# Reading a nanobody interface with NPr

An asparagine sits on a helix of the phosphocarrier protein NPr, with positively charged side chains to one side and a hydrophobic patch to the other. This is the site facing the nanobody variants compared here.

The target, NPr: MSESRRTCTIVNQRGLHARASAKFVNAVSVLPDGCSVRVAKDGNEAVGGSILGLMMLGAAKGDSVEIIVAGDETGTVLDRLCAMIDDGFGED

The starting nanobody: QLQLVESGGGLVQAGGSMRLSCAASGTGDVDIMGWHRQAPGKQRELVAKIFLDWARYDDSVKGRFTISRDNTKNTVYLQMNSLKVEDTAVYYCAAITDDFPLREYWGQGTQVTVSS

Backbone model:
């Protein structure tokens, strides 16, 4: 089992609020069975499939988060998830 | 309110192909669209789902079924190739919006019957 990590900066005005967290969770739900996703900020970690967990990280515009993917195709998964974050979850 | 309308089902011989369509109408952004199926006496099970261009398939249909999506029409398709008798089921379209809390919407279902 391999694990890959990538740091992304939050760029949307509202940060990792309910709608942004829902979009992230929806993206995670279509990943291959062999992949798991976690998101970390300032020593705290949330499961990528948990809207409430993601919101509780308190990631605001300008904050850095680390996307952690374990399993198969981790580079491709990281590319896609980080692209969503870099695009500000389609907000603004 | 989101409404889902399936089409394309029917009778097909084993080894054949069939394409299902599902159009979503109503308000709200649709993040996930997908297909589930329910054979007689069985529980409903996931067949495939898609977010943007990223798709996930049940192992039993990998390599035979392809899900695709036209976001301009809010329509999802299921191309079913190399059909087997065990693929016989009612196929239901499902959709999830990006609203919190997440809500799952279902179509009425379309019958697919694969004869040997």
């Amino acid at each position: 089992m391999s694990e890959s990590r990538r740091t992304c900066t939050i760029v949307n005005q509202r940060g990792l609020h309910a709608r942004a967290s829902a979009k992230f969770v929806n993206a995670v739900s279509v990943l291959p069975d062999g992949c798991s996703v976690r998101v970390a900020k300032d020593g705290n970690e949330a499961v990528g499939g948990s809207i409430l967990g993601l919101m509780m990280l308190g990631a605001a515009k300008g904050d850095s988060v680390e996307i952690i993917v374990a399993g198969d195709e981790t580079g491709t998964v990281l590319d896609r998830l980080c692209a969503m974050i870099d695009d500000g979850f389609g907000e603004d | 309110q989101l409404q889902l309308v399936e089409s394309g089902g029917g009778l097909v011989q084993a080894g054949g192909s069939m394409r299902l369509s599902c159009a979503a109408s109503g308000t709200g952004d649709v993040d996930i669209m997908g297909w589930h199926r329910q054979a007689p006496g069985k529980q409903r099970e996931l067949v495939a789902k898609i977010f943007l261009d990223w798709a996930r398939y049940d192992d039993s249909v990998k390599g035979r079924f392809t899900i695709s999506r036209d976001n301009t029409k809010n329509t999802v398709y299921l191309q079913m190739n190399s059909l087997k008798v065990e693929d016989t089921a009612v196929y239901y379209c499902a959709a999830i919006t990006d609203d919190f809390p997440l809500r799952e919407y279902w179509g009425q279902g379309t019958q697919v019957t694969v004869s040997s």

Every structure and every effect on binding below is computed rather than measured. Numbering runs sequentially along each chain, without an antibody scheme. Substituted residues always belong to the nanobody, and their contact partners to NPr. Each round modifies the running best, initially the starting design, and is compared with it.

## 1. What do Ile32Phe and Ala55Ser do together?

Ile32 in CDR1 rests against that asparagine, NPr's Asn26, while Ala55 in CDR2 grazes Val30. The pair ranks far worse and is dropped. No reliable pose emerges, so crowding by the larger ring is only a guess.

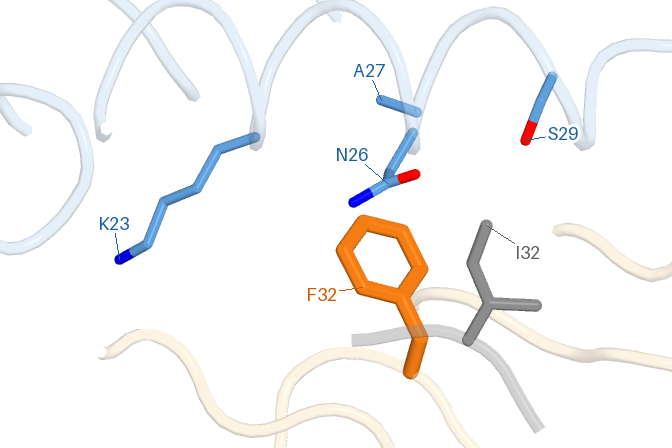
Ile32Phe beside NPr's Lys23 and Asn26, with the old side chain gray, the new one orange and target residues blue. Here and below, any dashes link polar atoms that lie close in one sampled model; some don't hold up in repeat predictions, and the text doesn't count them.

## 2. How do Arg56His and Leu102Trp fare?

Arg56 in CDR2 lies against Val30 and forms a salt bridge with Asp33; Leu102 in CDR3 touches Ile51. Predicted affinity is much lower. A lost charge pair, an oversized tryptophan or both could be responsible.

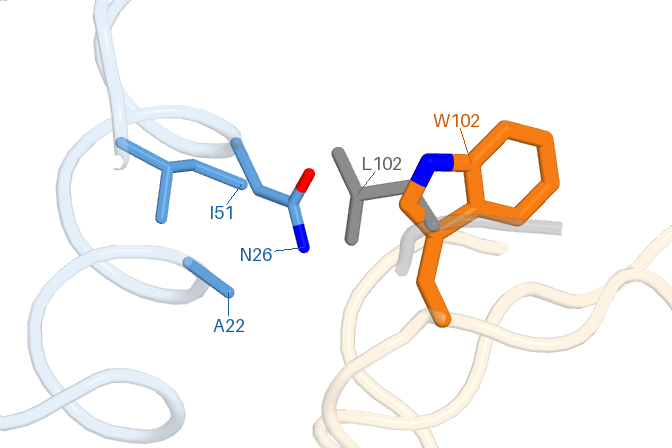
Leu102Trp with NPr's Ala22, Asn26 and Ile51.

## 3. Does Thr97Ser make a difference?

Thr97 in CDR3 only brushes Asn26. Removing its methyl group is predicted to be harmful, a result that this faint contact does not explain.

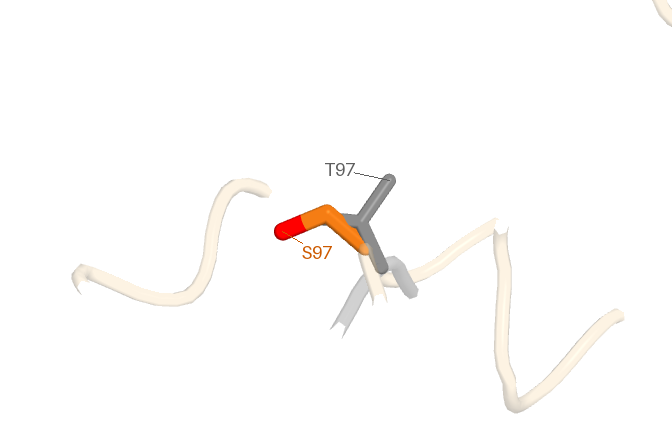
Thr97Ser, with no target residue near enough to be drawn.

## 4. What happens with Asp98Tyr?

Asp98 in CDR3 nestles against Arg19 and Lys23, forming salt bridges with both. Tyrosine ranks far worse. It removes the charge and adds a large ring, which may fit poorly between these side chains.

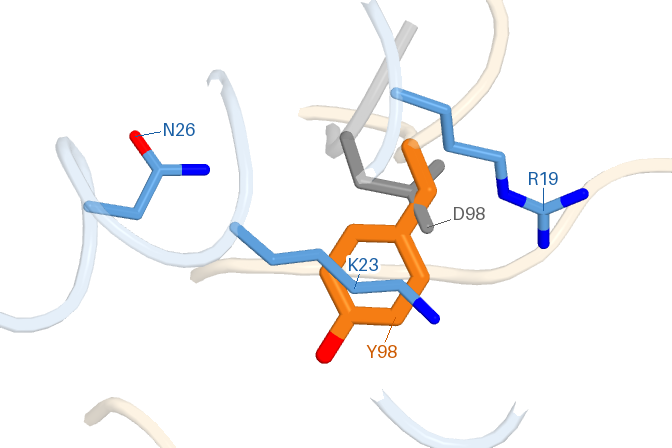
Asp98Tyr among NPr's Arg19, Lys23 and Asn26.

## 5. What does Trp54Ser change?

Trp54 in CDR2 spreads across Val30, Leu31, Val77 and Arg80. With serine, predicted affinity is far lower. A small polar side chain probably cannot cover this largely hydrophobic patch.

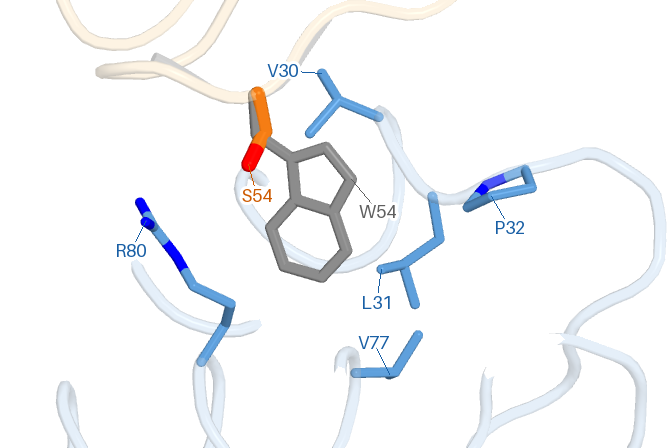
Trp54Ser laid onto the earlier design's pose, near NPr's Val30, Leu31, Val77 and Arg80.

## 6. Where does Asp98Thr rank?

The running best still has Asp98 paired with Arg19 and Lys23. The threonine variant ranks worse, though by less than tyrosine did. Its branched shape may be awkward here, with nothing to offset the missing salt bridges.

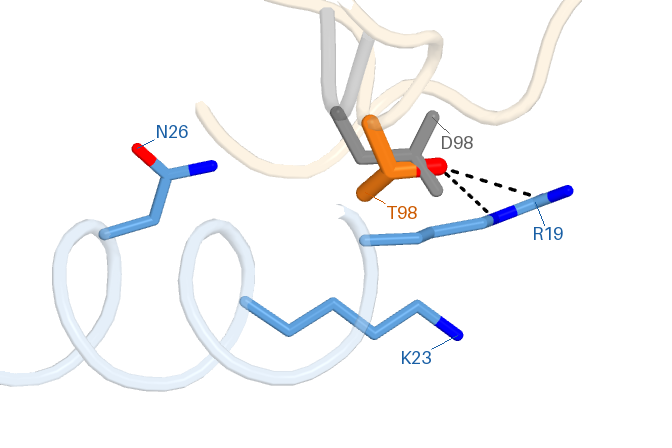
Asp98Thr beside NPr's Arg19, Lys23 and Asn26.

## 7. What follows from Phe51Asn?

Phe51 in CDR2 sits on Asn26, Ala27, Val30 and Met84. The substitution is predicted to be harmful, plausibly because a short amide is a poor match for this mostly nonpolar surface.

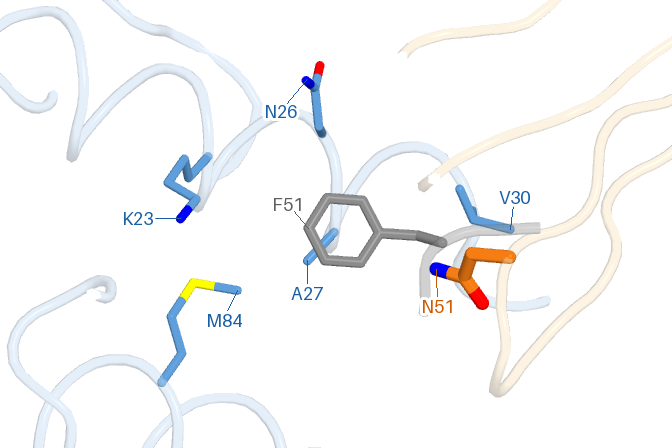
Phe51Asn with NPr's Asn26, Ala27, Val30 and Met84.

## 8. How do Val30Ile and Phe100Ser combine?

The nanobody's own Val30, in CDR1, has no consistent contact with NPr, whereas Phe100 in CDR3 leans on Ala18 and Ile51. This variant ranks much worse. Losing the ring is the likelier cause, but neither substitution is tested alone.

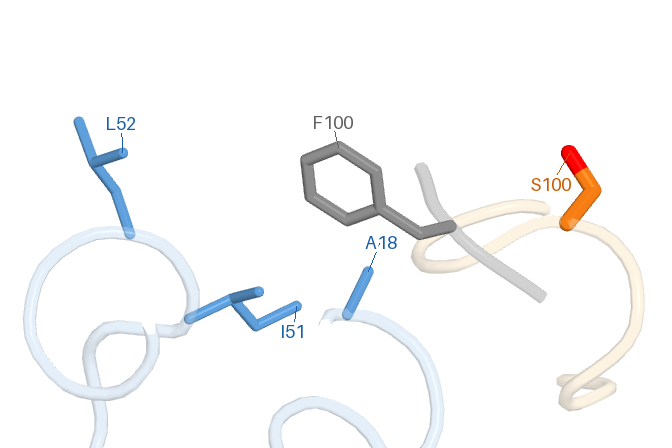
Phe100Ser near NPr's Ala18, Ile51 and Leu52.

## 9. What is the effect of Phe51Tyr?

This adds just a hydroxyl to the ring lying on Asn26, Ala27, Val30 and Met84. Predicted affinity is far lower. The hydroxyl may lack room, or be buried without a hydrogen-bond partner.

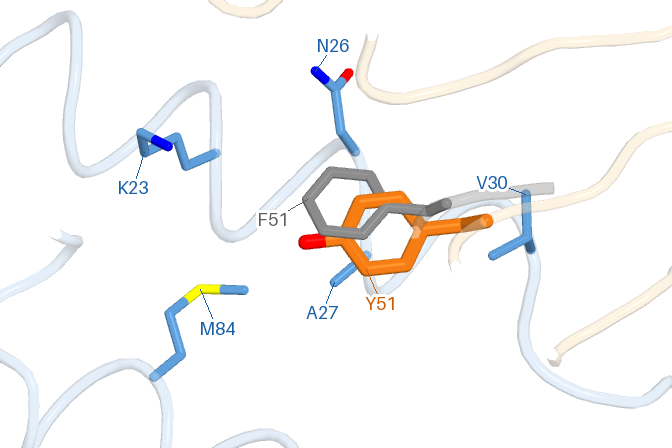
Phe51Tyr among NPr's Lys23, Ala27, Val30 and Met84.

## 10. How does Arg56Leu compare?

Arg56 offers its hydrocarbon stem to Val30 and its charge to Asp33. Leucine ranks worse, suggesting that hydrophobic contact alone does not replace what arginine provides.

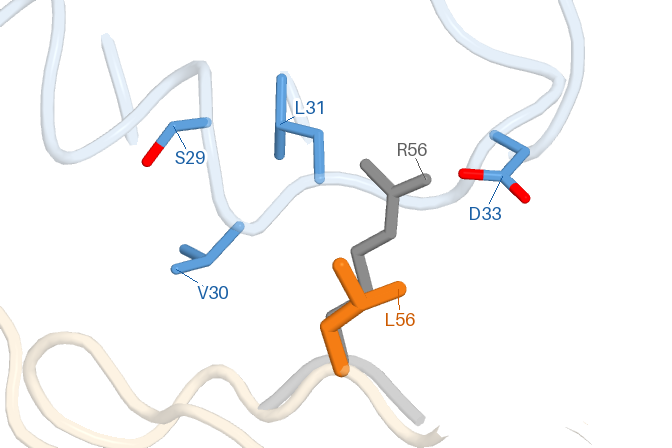
Arg56Leu beside NPr's Val30 and Asp33.

## 11. What about Arg56Ser?

The same arginine, spanning Val30 and Asp33, now becomes small and polar. Predicted affinity is lower. Serine can form hydrogen bonds, but it is uncharged and probably too short to reach the same partners.

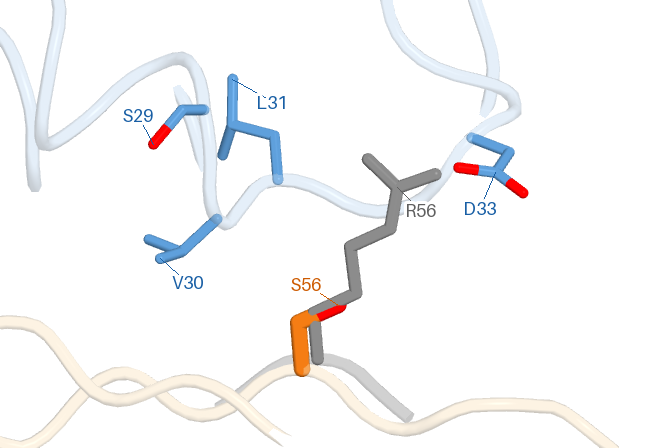
Arg56Ser with NPr's Ser29, Val30, Leu31 and Asp33.

## 12. What comes of Arg56Tyr with Leu102Gly?

Arg56 meets Val30 and Asp33 at one end of the site, and Leu102 meets Ile51 toward the other. Together the substitutions are predicted to be very harmful. Tyrosine lacks the charge and glycine lacks a side chain, so either could contribute.

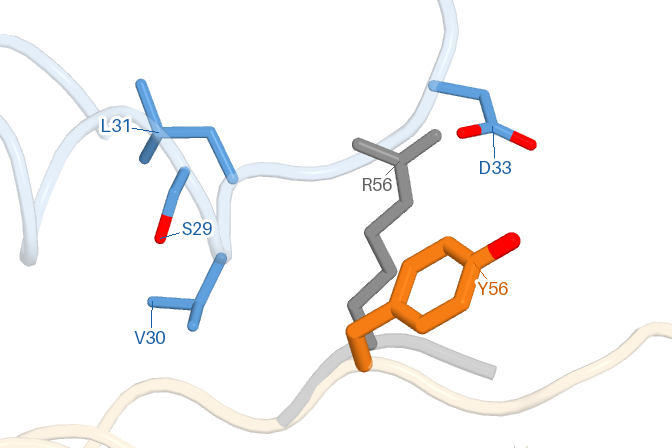
Arg56Tyr near NPr's Val30 and Asp33.

## 13. Does Asp31Asn shift the ranking?

Asp31 in CDR1 forms a salt bridge with Lys23, and both touches and hydrogen-bonds to Asn26. Its neutral counterpart ranks far worse. The amide keeps the size but alters charge and hydrogen bonding, either of which may matter in this design.

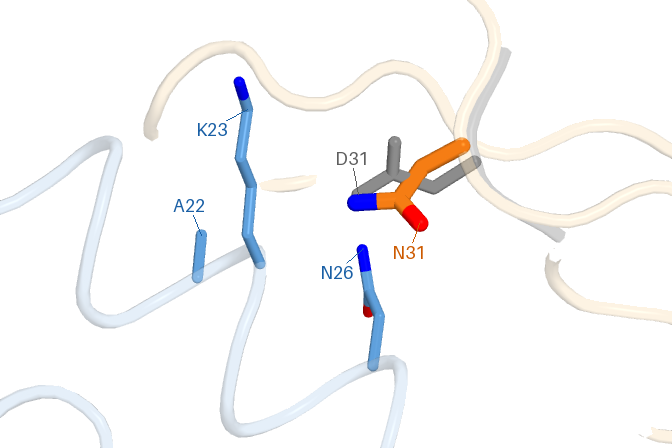
Asp31Asn beside NPr's Ala22, Lys23 and Asn26.

## 14. Where does Phe51Thr land?

A short, branched side chain replaces the ring covering Asn26, Ala27, Val30 and Met84. Predicted affinity is much lower, and the starting design remains the running best. Alongside asparagine and tyrosine, this suggests that the position needs both phenylalanine's size and its nonpolar character.

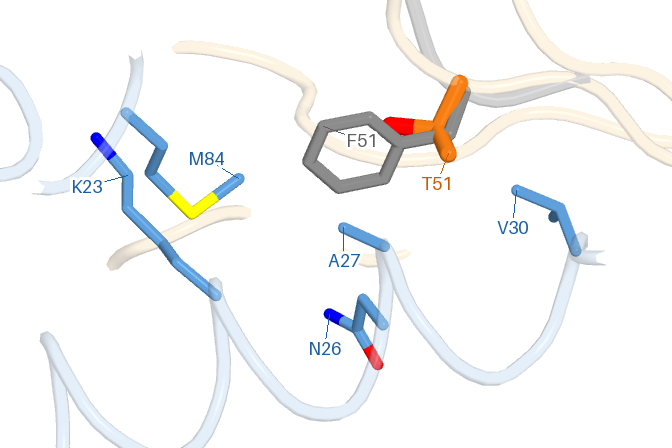
Phe51Thr with NPr's Asn26, Ala27, Val30 and Met84.

## 15. How do Ile32Val and Asp98Asn fare together?

Ile32 rests on Asn26, and Asp98 makes the salt bridges to Arg19 and Lys23. The pair ranks far better and becomes the running best.

Val32 keeps the contact with Asn26, while Asn98 only skims Arg19, Ala22, Lys23 and Asn26. The nanobody's Phe51 now also reaches Lys23. Perhaps the smaller valine lets the helix settle differently, while asparagine preserves aspartate's shape as tyrosine and threonine cannot. Neither substitution can be credited alone, but salt bridges from position 98 appear dispensable in this combination.

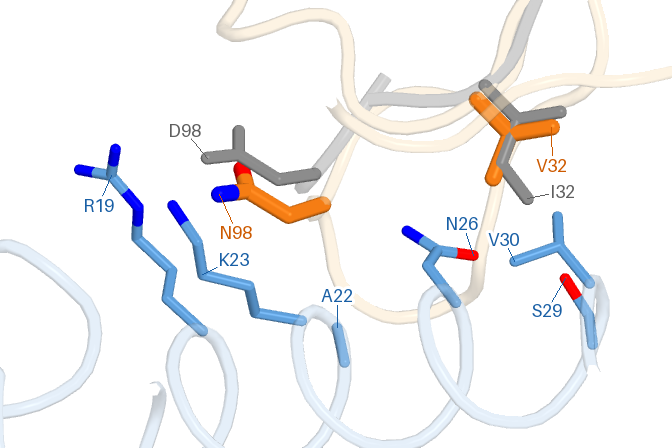
Asp98Asn and Ile32Val with NPr's Arg19, Lys23, Asn26 and Val30.

## 16. What does Ile96Thr do?

Ile96 in CDR3 makes only glancing contact with Asn26. Threonine is predicted to be helpful and is carried forward. Its contact is just as light, leaving the gain unexplained, though a smaller, polar group may suit the neighboring amide.

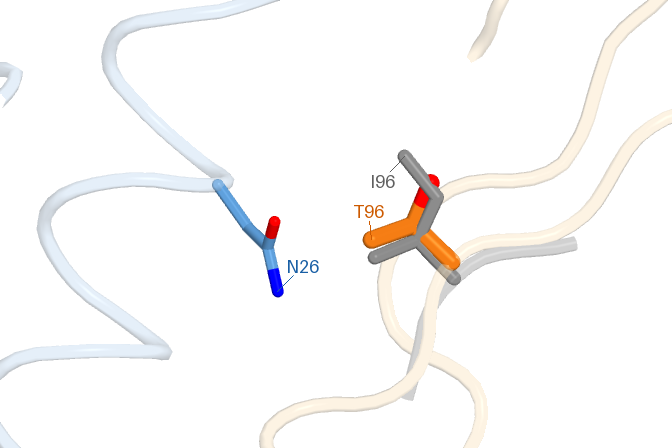
Ile96Thr next to NPr's Asn26.

## 17. How does Asp31Ser compare?

In the running best, Asp31 touches Lys23 and Asn26 and hydrogen-bonds to the latter, but its salt bridge is gone. Predicted affinity is higher with serine, which is kept.

Ser31 retains the packing and hydrogen bond with Asn26. Elsewhere in the nanobody, Thr96 and Asn98 gain hydrogen bonds to Asn26, Asn98 settles against Lys23, and Leu102 loses a contact with Ala22. The smaller residue may let the loops close around Asn26. Asparagine in round 13 offered no such space, and it replaced an aspartate that still had a salt bridge.

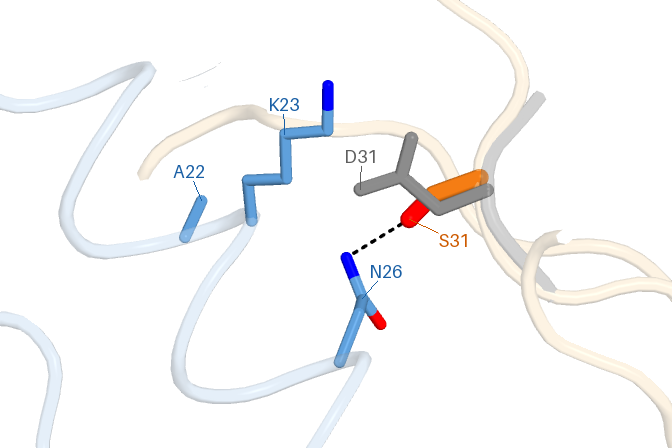
Asp31Ser among NPr's Ala22, Lys23 and Asn26.

## 18. What happens with Asp29Ser?

Asp29 in CDR1 forms a salt bridge with Arg19 in the running best. Serine ranks far worse and is not kept. The complex cannot be placed with confidence, but with position 98 now neutral, Arg19 plausibly depends on this aspartate for a charged partner.

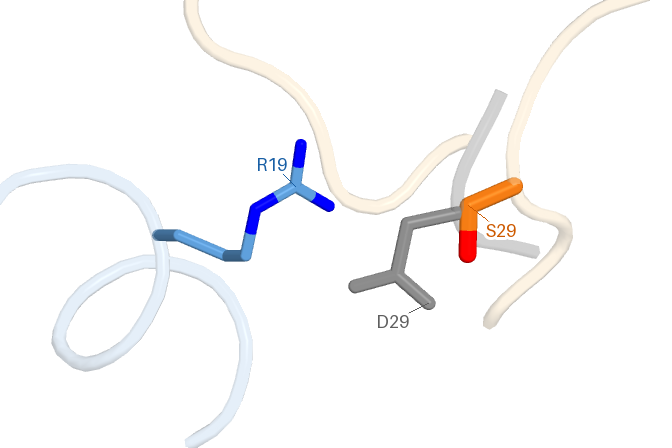
Asp29Ser beside NPr's Arg19.

## What does NPr want from a binder?

The best design overall comes from round 17. It carries Asp31Ser, Ile32Val, Ile96Thr and Asp98Asn, ranks far better than the start, and has a confidently predicted interface.

Its sequence: QLQLVESGGGLVQAGGSMRLSCAASGTGDVSVMGWHRQAPGKQRELVAKIFLDWARYDDSVKGRFTISRDNTKNTVYLQMNSLKVEDTAVYYCAATTNDFPLREYWGQGTQVTVSS

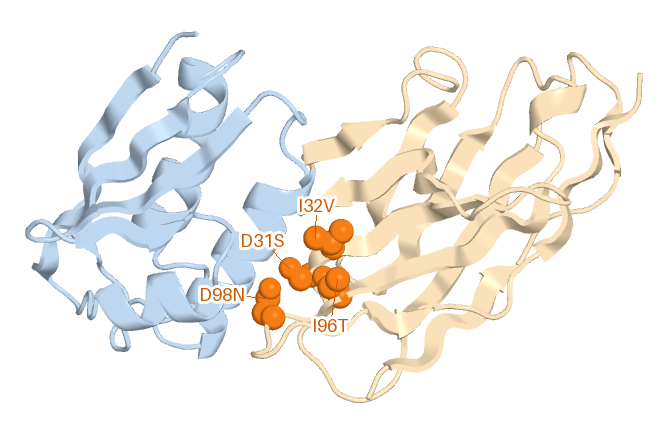
The final complex, with NPr pale blue, the nanobody pale orange and side chains that differ from the start as orange spheres.

Around NPr's Asn26, the predictions favor compact, neutral side chains. The nanobody's Ser31, Thr96 and Asn98 hydrogen-bond to it, Thr97 adds a backbone hydrogen bond, and Val32 rests against it.

On the hydrophobic surfaces, they favor large nonpolar groups. The nanobody's Phe51 covers NPr's Ala27, Val30 and Met84, and its Trp54 extends over Leu31, Arg80 and Leu81. Its Phe100 and Leu102 meet NPr's Ile51, although their importance is inferred only from paired substitutions.

At the edges, they favor complementary charges: the nanobody's Asp29 for NPr's Arg19, and its Arg56 for NPr's Asp33 and the nearby backbone.

The predictions argue against removing those charges, shrinking the aromatic residues, adding a hydroxyl to Phe51, or placing a bulky or beta-branched residue at position 98. The favored binder surrounds the target's asparagine with hydrogen bonds, lays rings on the adjacent hydrophobic surface and anchors both ends with salt bridges.